# Reading a minibinder interface on a HIT domain protein

A tyrosine in a loop, just past the end of a β-strand, is the landmark of this site on a bacterial HIT domain-containing protein. The strand, a neighboring helix and nearby loops make up the surface facing a 73-residue minibinder.

Target sequence: MDDFYCEQVLSKKTDVNIVAETADAMAFHHTKPFWPVHIVVIPKVHVPSLTSLADYDVTIVHKVLALVTQVAKQIETEHGACRVLTNLGNYQDSKHLHFHVNYGDPLA

Starting binder sequence: MTAAERFRRTQLIGTEAAQEAVRNGFGNFTLIFEIKDGKSSVGYSAPPKDLTEEERAEFNREFDETVARAAAQ

Modelled complex:
């Protein structure tokens, strides 16, 4: 599946627990979390990655990062810290830009 | 500047560093941001696997330089 988020989440084929949503981005709990707190933030349009924006309106990055900041601050307020990760190139498992906003030790 | 505004700015700085790294031929890594106690940071955690020691040193230098340059803006 080359774009899980378009094909399953944004199409509503997979129900997700939405944390927050804007006109341009969505934040939801990861369905198979790697951390005790694990939220995924995505743009609602297909953007492959932060580093593959040549054919895309760059303002989508600002809009997605605004939602990432909102979620990350909520987690920091509640737990004391927050990490945000995004994989690039060969580390991406889906070719839709996504951020892992997380806290805690990795789950077993 | 609020802690949230600093974190947003740190993310934009990291985004610019990642884009510059790809332009220089280094496109395979994990970009990481952290906010803790109102302080923000940016780095990377999975260095490119196919690089020689010299290429990794070059990537590290260029990433750090881009972060520093963007932060001065």

Every structure and outcome here reflects a computed view of the interface, not a laboratory measurement.

The binder's first helix lies against the target helix, while its first strand pairs with the target backbone from Cys82 to Leu88. Binder loops reach target Tyr91 at one end and Glu76 at the other. All changes are in the binder, and each mutant is compared with the parent sequence, meaning the best design so far.

## The first helix and the paired strand

We begin with Thr15Val/Phe33Leu. In the helix, Thr15 rests against target Leu50; in the strand, Phe33 touches target Val84 and pairs with its backbone. In the prediction, the pair appears neutral and is not kept. Both replacements preserve those contacts, suggesting that neither the hydroxyl nor the aromatic ring is essential.

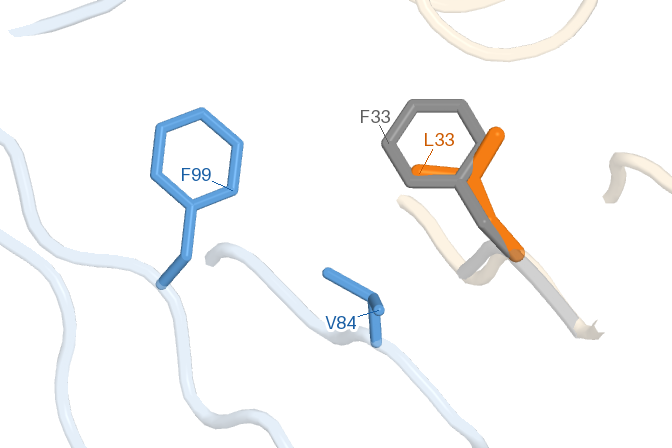
Phe33Leu beside target Val84 and Phe99, with the old side chain gray, the new one orange and target residues blue. In every panel, a dashed line is a polar contact in that particular model; the text goes by what most predictions agree on, which may be fewer bonds.

Arg8Phe/Val22Ala alters two helix positions. Arg8 lies against target Leu65 and Ala66 and hydrogen-bonds to the His62 backbone, while Val22 touches target Thr51. The combination is predicted to favor binding and becomes the parent sequence. Phe8 lies across target His62, Leu65 and Ala66, and Ala22 still reaches Thr51. A ring may suit this largely nonpolar patch, or the smaller alanine may fit better; the mutant cannot separate the two.

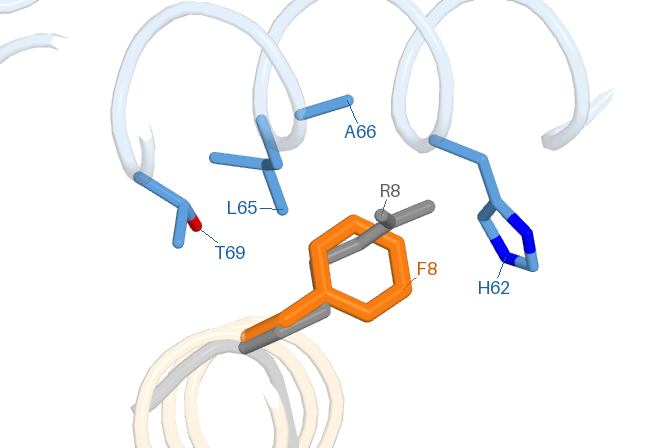
Arg8Phe with target His62, Leu65, Ala66 and Thr69.

Thr30Tyr/Ile35Asn lies in the strand. Thr30 touches target Leu85 and hydrogen-bonds to Asn87; Ile35 leans on target Glu76 and pairs with the Cys82 backbone. According to the prediction, this mutant binds far worse than the parent sequence, and it is dropped. It cannot be placed reliably on the target. Crowding by tyrosine and loss of a nonpolar, strand-favoring isoleucine are both plausible causes.

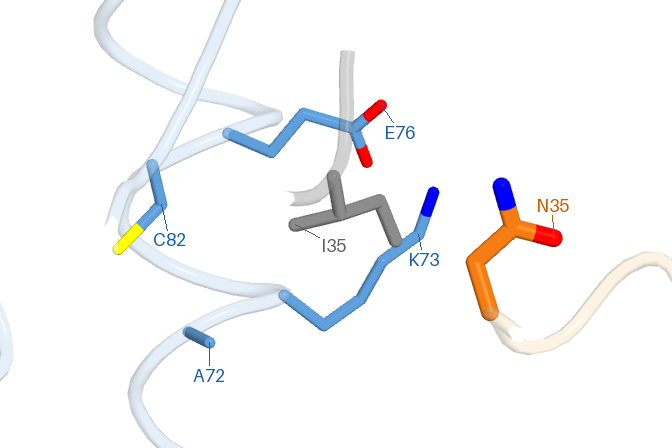
Ile35Asn, laid onto the parent sequence's pose, with target Ala72, Lys73, Glu76 and Cys82.

Gln19Leu/Leu31Val spans helix and strand. Gln19 hydrogen-bonds to the target Leu50 backbone and touches Thr51, while Leu31 both pairs with and rests against target Thr86. These changes weaken predicted affinity and are not kept. Leu19 still touches Thr51 but cannot make the hydrogen bond, and the shorter Val31 retains only its backbone pairing. Either loss could account for the decline.

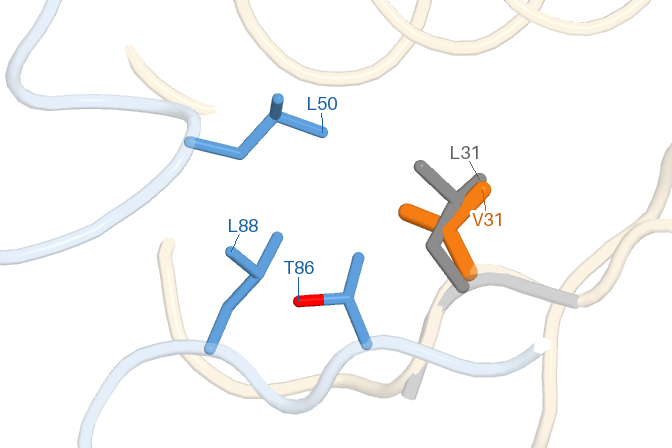
Leu31Val with target Leu50, Thr86 and Leu88.

Gln11Ser shortens a helix residue that touches target Leu65 and hydrogen-bonds to Thr69. Judged against the parent sequence, it confers essentially no change in modelled binding, so glutamine stays. Ser11 keeps the Leu65 contact without the hydrogen bond, while binder Phe8 now reaches target Thr69 and binder Ile35 reaches target Ala72. The bond seems dispensable, or the added packing offsets its loss.

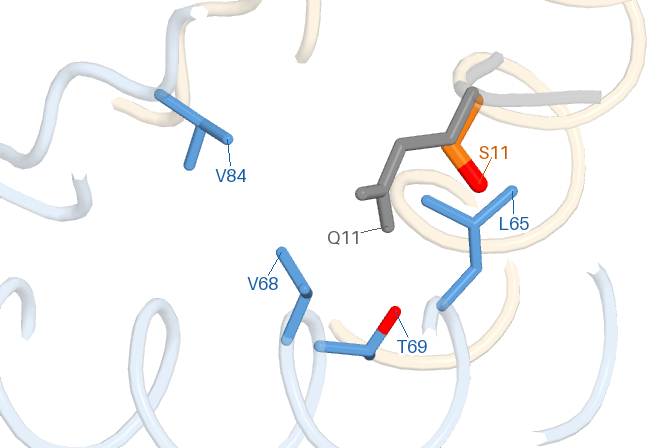
Gln11Ser with target Leu65, Val68, Thr69 and Val84.

## The strand and the tyrosine loop

In Thr30Gln/Ala46Val, the strand threonine starts against target Leu85 and Asn87, and the loop alanine against target Tyr91. The pair appears to boost computed binding and is carried forward. Gln30 keeps the threonine's contacts, whereas Val46 only grazes Tyr91. New hydrogen bonds join binder Gly27, Asn28 and Asp50 to target Gly89, Asn90 and Tyr91, respectively. The gain may come from loops settling more closely, though neither change can be credited alone.

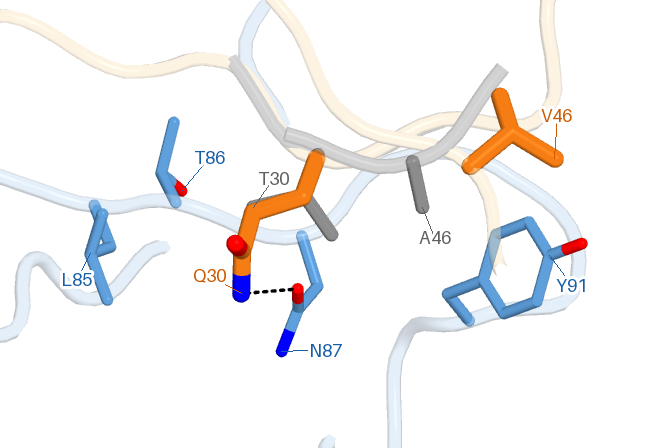
Thr30Gln/Ala46Val with target Leu85, Thr86, Asn87 and Tyr91.

Now consider Phe29Ser/Glu34His, both in the strand. Phe29 lies against target Leu88 and pairs with its backbone; Glu34 only brushes target Cys82 and Arg83. These changes are predicted to disfavor binding strongly and are discarded. No dependable bound arrangement emerges. Removing a large hydrophobic group from beside Leu88 is the likelier cause, although histidine may contribute.

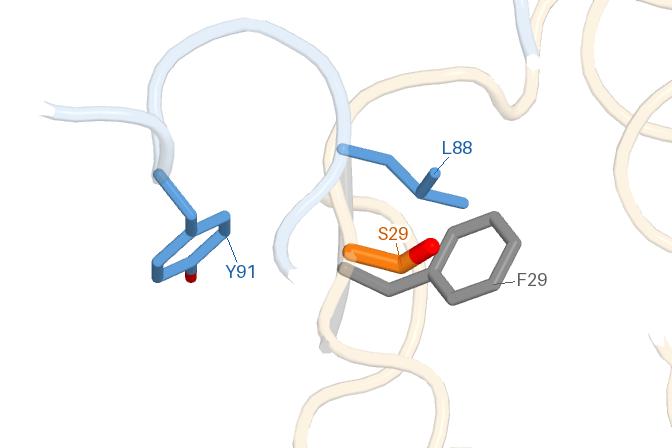
Phe29Ser with target Leu88 and Tyr91.

## Between the target helix and strand

Phe7Trp/Phe33Leu changes two neighbors of target Val84. Phe7, on the helix, also touches target Thr69 and Ala72. The mutant is predicted to bind far worse than the parent sequence and is set aside. Leu33 keeps its contacts, and Trp7 adds target Lys73, Cys82 and a hydrogen bond to Glu76. Elsewhere, however, binder Leu12, Gly27 and Asn28 lose interactions. Since Leu33 is tolerated in the first mutant, the bulky indole is the likely culprit, perhaps shifting the whole binder. More local contact need not mean a better interface.

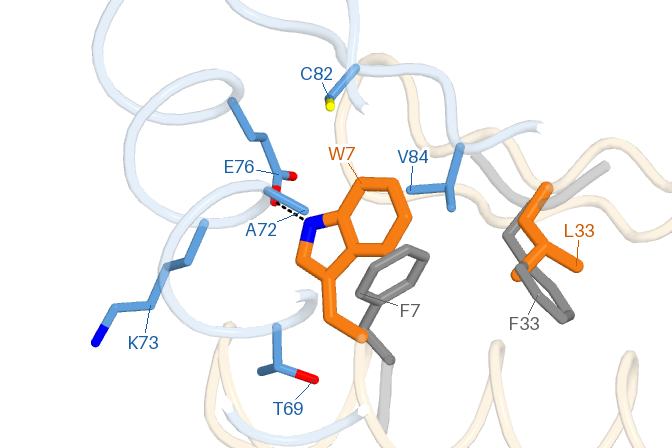
Phe7Trp/Phe33Leu with target Thr69, Ala72, Lys73, Glu76, Cys82 and Val84.

Phe33Ile alters only the strand residue that rests on target Val84. It leaves predicted affinity about as it is, and phenylalanine stays. Ile33 holds the backbone pairing but loses the packing, while binder Gln11 and Glu34 gain contacts. The backbone probably matters more here than the ring.

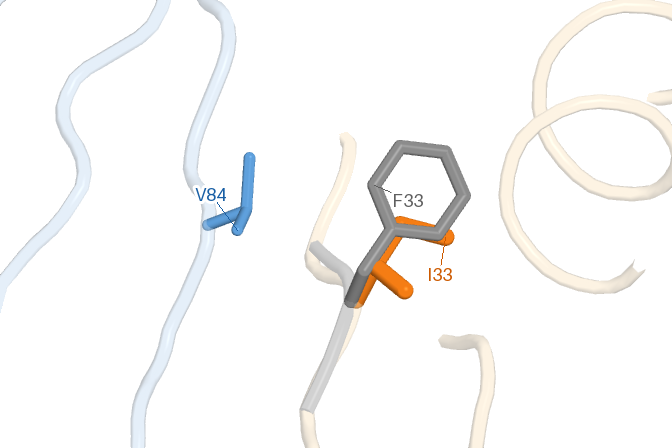
Phe33Ile with target Val84.

Phe8Arg/Thr15Ala replaces the helix ring lying over target His62, Leu65 and Ala66, and trims the residue beside target Leu50. Against the parent sequence, it confers no clear change in predicted binding and is not adopted. Arg8 touches Ala66 and bonds to the His62 backbone again, and Ala15 still meets Leu50, though hydrogen bonds to the target's tyrosine loop are lost. This cautions us against crediting Phe8 alone for the earlier gain, or treating those loop bonds as essential.

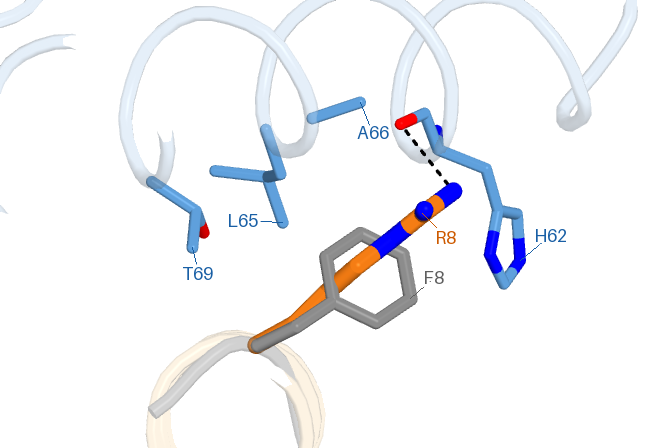
Phe8Arg with target His62, Leu65, Ala66 and Thr69.

## The ends of the strand

Gln11Thr/Phe29Leu involves the helix contact with target Leu65 and Thr69 and the strand contact with target Leu88. In the model, it appears to compromise binding, so the parent sequence stands. Thr11 loses the Thr69 hydrogen bond. Leu29 keeps its contacts, but neighboring binder Gly27 and Asn28 lose bonds. Because serine is tolerated at position 11, suspicion falls on the missing ring at 29, although β-branched threonine may also sit poorly in a helix.

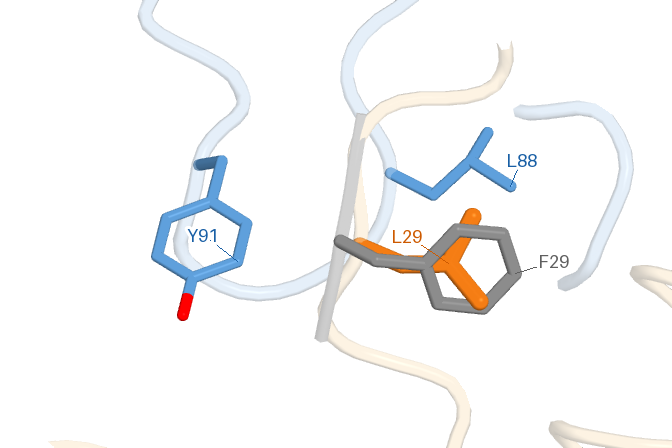
Phe29Leu with target Leu88 and Tyr91.

In Gln30Thr/Ile35Trp, the outgoing glutamine contacts target Leu85 and Asn87, and the isoleucine sits against target Glu76 and Cys82. The pair is predicted to disfavor binding heavily and is rejected. Its position on the target is too uncertain to read contacts from. Earlier parent sequences accommodate Thr30, so the size of the drop suggests that tryptophan is too large for position 35.

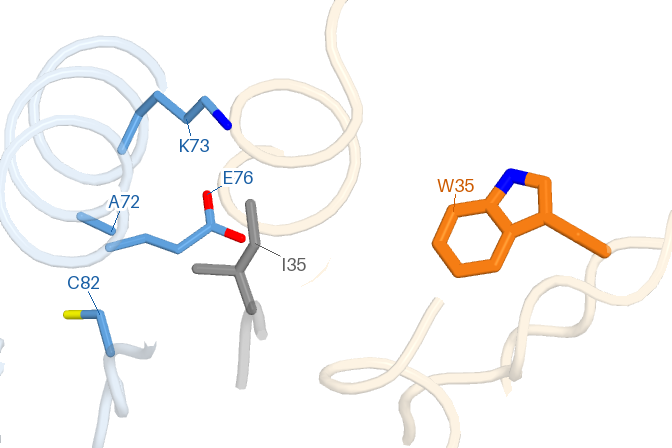
Ile35Trp, laid onto the parent sequence's pose, with target Ala72, Lys73, Glu76 and Cys82.

## The binder helices and their surroundings

Glu62Ile changes a residue in the binder's second helix that has no lasting contact with the target. According to the prediction, this mutant binds better than the parent sequence, and it takes over that role. Ile62 makes no consistent contact either, so the contacts do not explain the gain. An effect on the binder's own fold is possible.

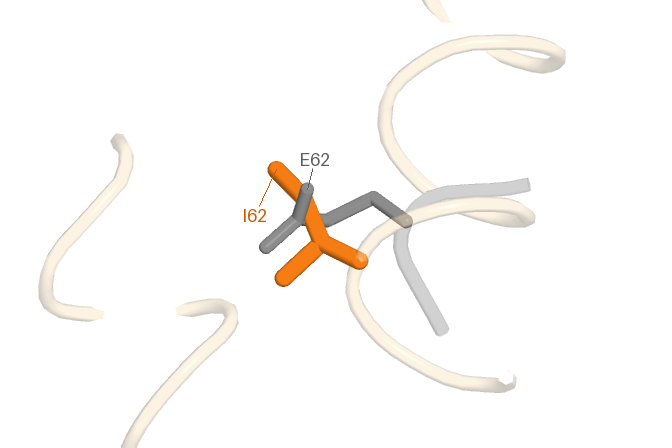
Glu62Ile, with no target residue close enough to be drawn.

Ala4Thr/Gln11Arg returns to the first helix, where Ala4 skims target Thr69 and Gln11 bonds to it while touching Leu65. The changes sharply weaken predicted affinity and are not kept. Thr4 hydrogen-bonds to target Lys73, Arg11 retains only Leu65, and binder Phe7 loses target Val84. A long, charged arginine may disturb this nonpolar packing, but the threonine could share responsibility.

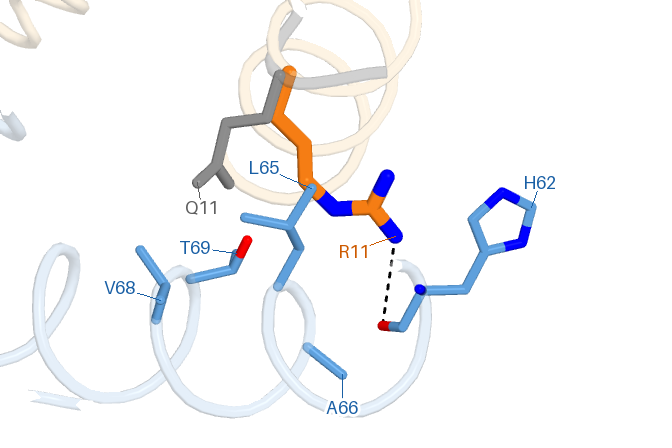
Gln11Arg with target His62, Leu65, Ala66, Val68 and Thr69.

Ala4Ser/Thr15Ala alters the same marginal contact with target Thr69, along with the helix contact with target Leu50. Relative to the parent sequence, it confers about the same computed binding and is not retained. Ser4 only grazes target Thr69 and Lys73, and Ala15 still meets Leu50. Small side chains appear sufficient at both positions.

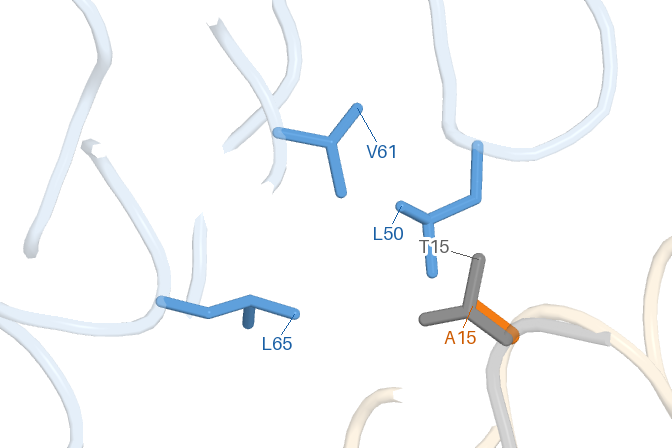
Thr15Ala with target Leu50, Val61 and Leu65.

Phe7Lys/Glu34Pro replaces the helix ring among target Thr69, Ala72 and Val84, plus a strand residue lightly touching target Cys82 and Arg83. It appears to compromise predicted binding severely and is dropped. Lys7 trades the ring's packing for a salt bridge with target Glu76. Pro34 remains peripheral, but binder Gln11, Ile32 and Asp37 lose interactions. The salt bridge may be poor compensation for hydrophobic packing, and proline, lacking a backbone NH, may distort the strand.

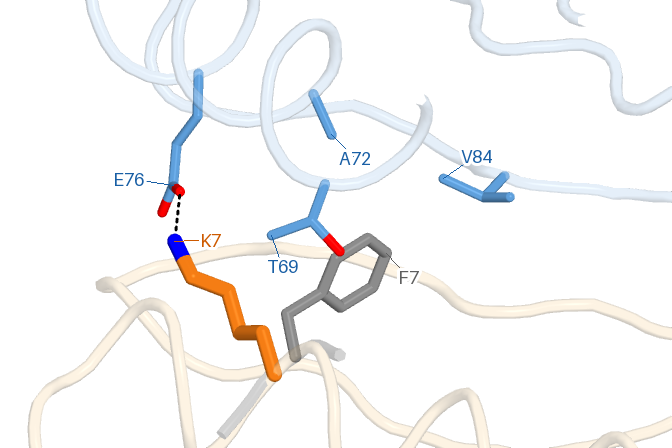
Phe7Lys with target Thr69, Ala72, Glu76 and Val84.

Phe8Asn/Asn28Asp changes the helix ring over target His62, Leu65 and Ala66, and a loop residue that bonds to target Asn90 and touches Tyr91. Its predicted influence on binding is about neutral, and the parent sequence stands. Asn8 instead contacts and hydrogen-bonds to target Thr69, while Asp28 preserves the loop interactions. Position 8 seems to have several workable ways of meeting the target helix.

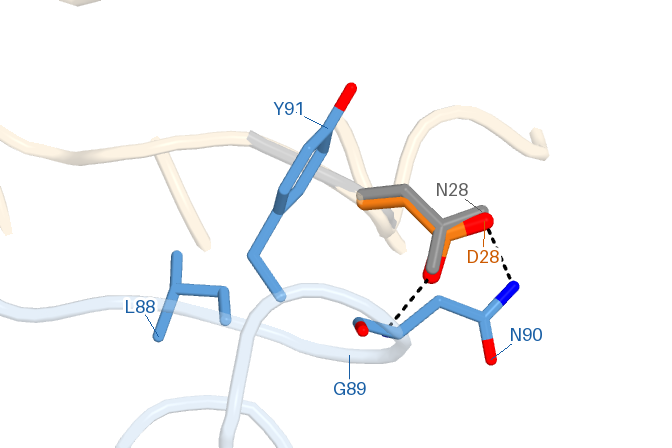
Asn28Asp with target Leu88, Gly89, Asn90 and Tyr91.

## The whole interface

The best design overall carries Arg8Phe/Val22Ala/Thr30Gln/Ala46Val/Glu62Ile. It is predicted to bind far better than the starting sequence, with a confidently modelled interface.

Final binder sequence: MTAAERFFRTQLIGTEAAQEAARNGFGNFQLIFEIKDGKSSVGYSVPPKDLTEEERAEFNRIFDETVARAAAQ

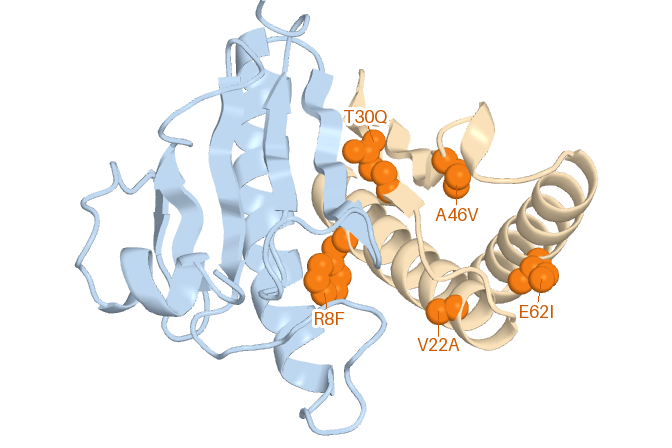
The final complex, with the target pale blue, the binder pale orange and side chains that differ from the start shown as orange spheres.

The predictions favor a binder strand whose positions 29, 31, 33 and 35 pair with target Leu88, Thr86, Val84 and Cys82, supported by nonpolar side chains of fitting size. The preferred set is Phe29, Leu31 and Ile35, with Phe7 reaching from the binder helix toward target Ala72 and Val84. Around them, the favored design places hydrogen-bonding side chains at binder positions 19, 28 and 30, alanine at 22, valine at 46 and, away from the target, isoleucine at 62. Most of these preferences are inferred from paired changes.

The predictions allow more freedom elsewhere on the binder: phenylalanine, arginine or asparagine at 8, glutamine or serine at 11, small residues at 4 and 15, and leucine or isoleucine in place of Phe33. They disfavor mutants carrying tryptophan or lysine at 7, arginine at 11, smaller residues at 29 or 31, tyrosine at 30, histidine or proline at 34, and asparagine or tryptophan at 35. Above all, they favor keeping the strand paired and its hydrophobic neighbors closely fitted.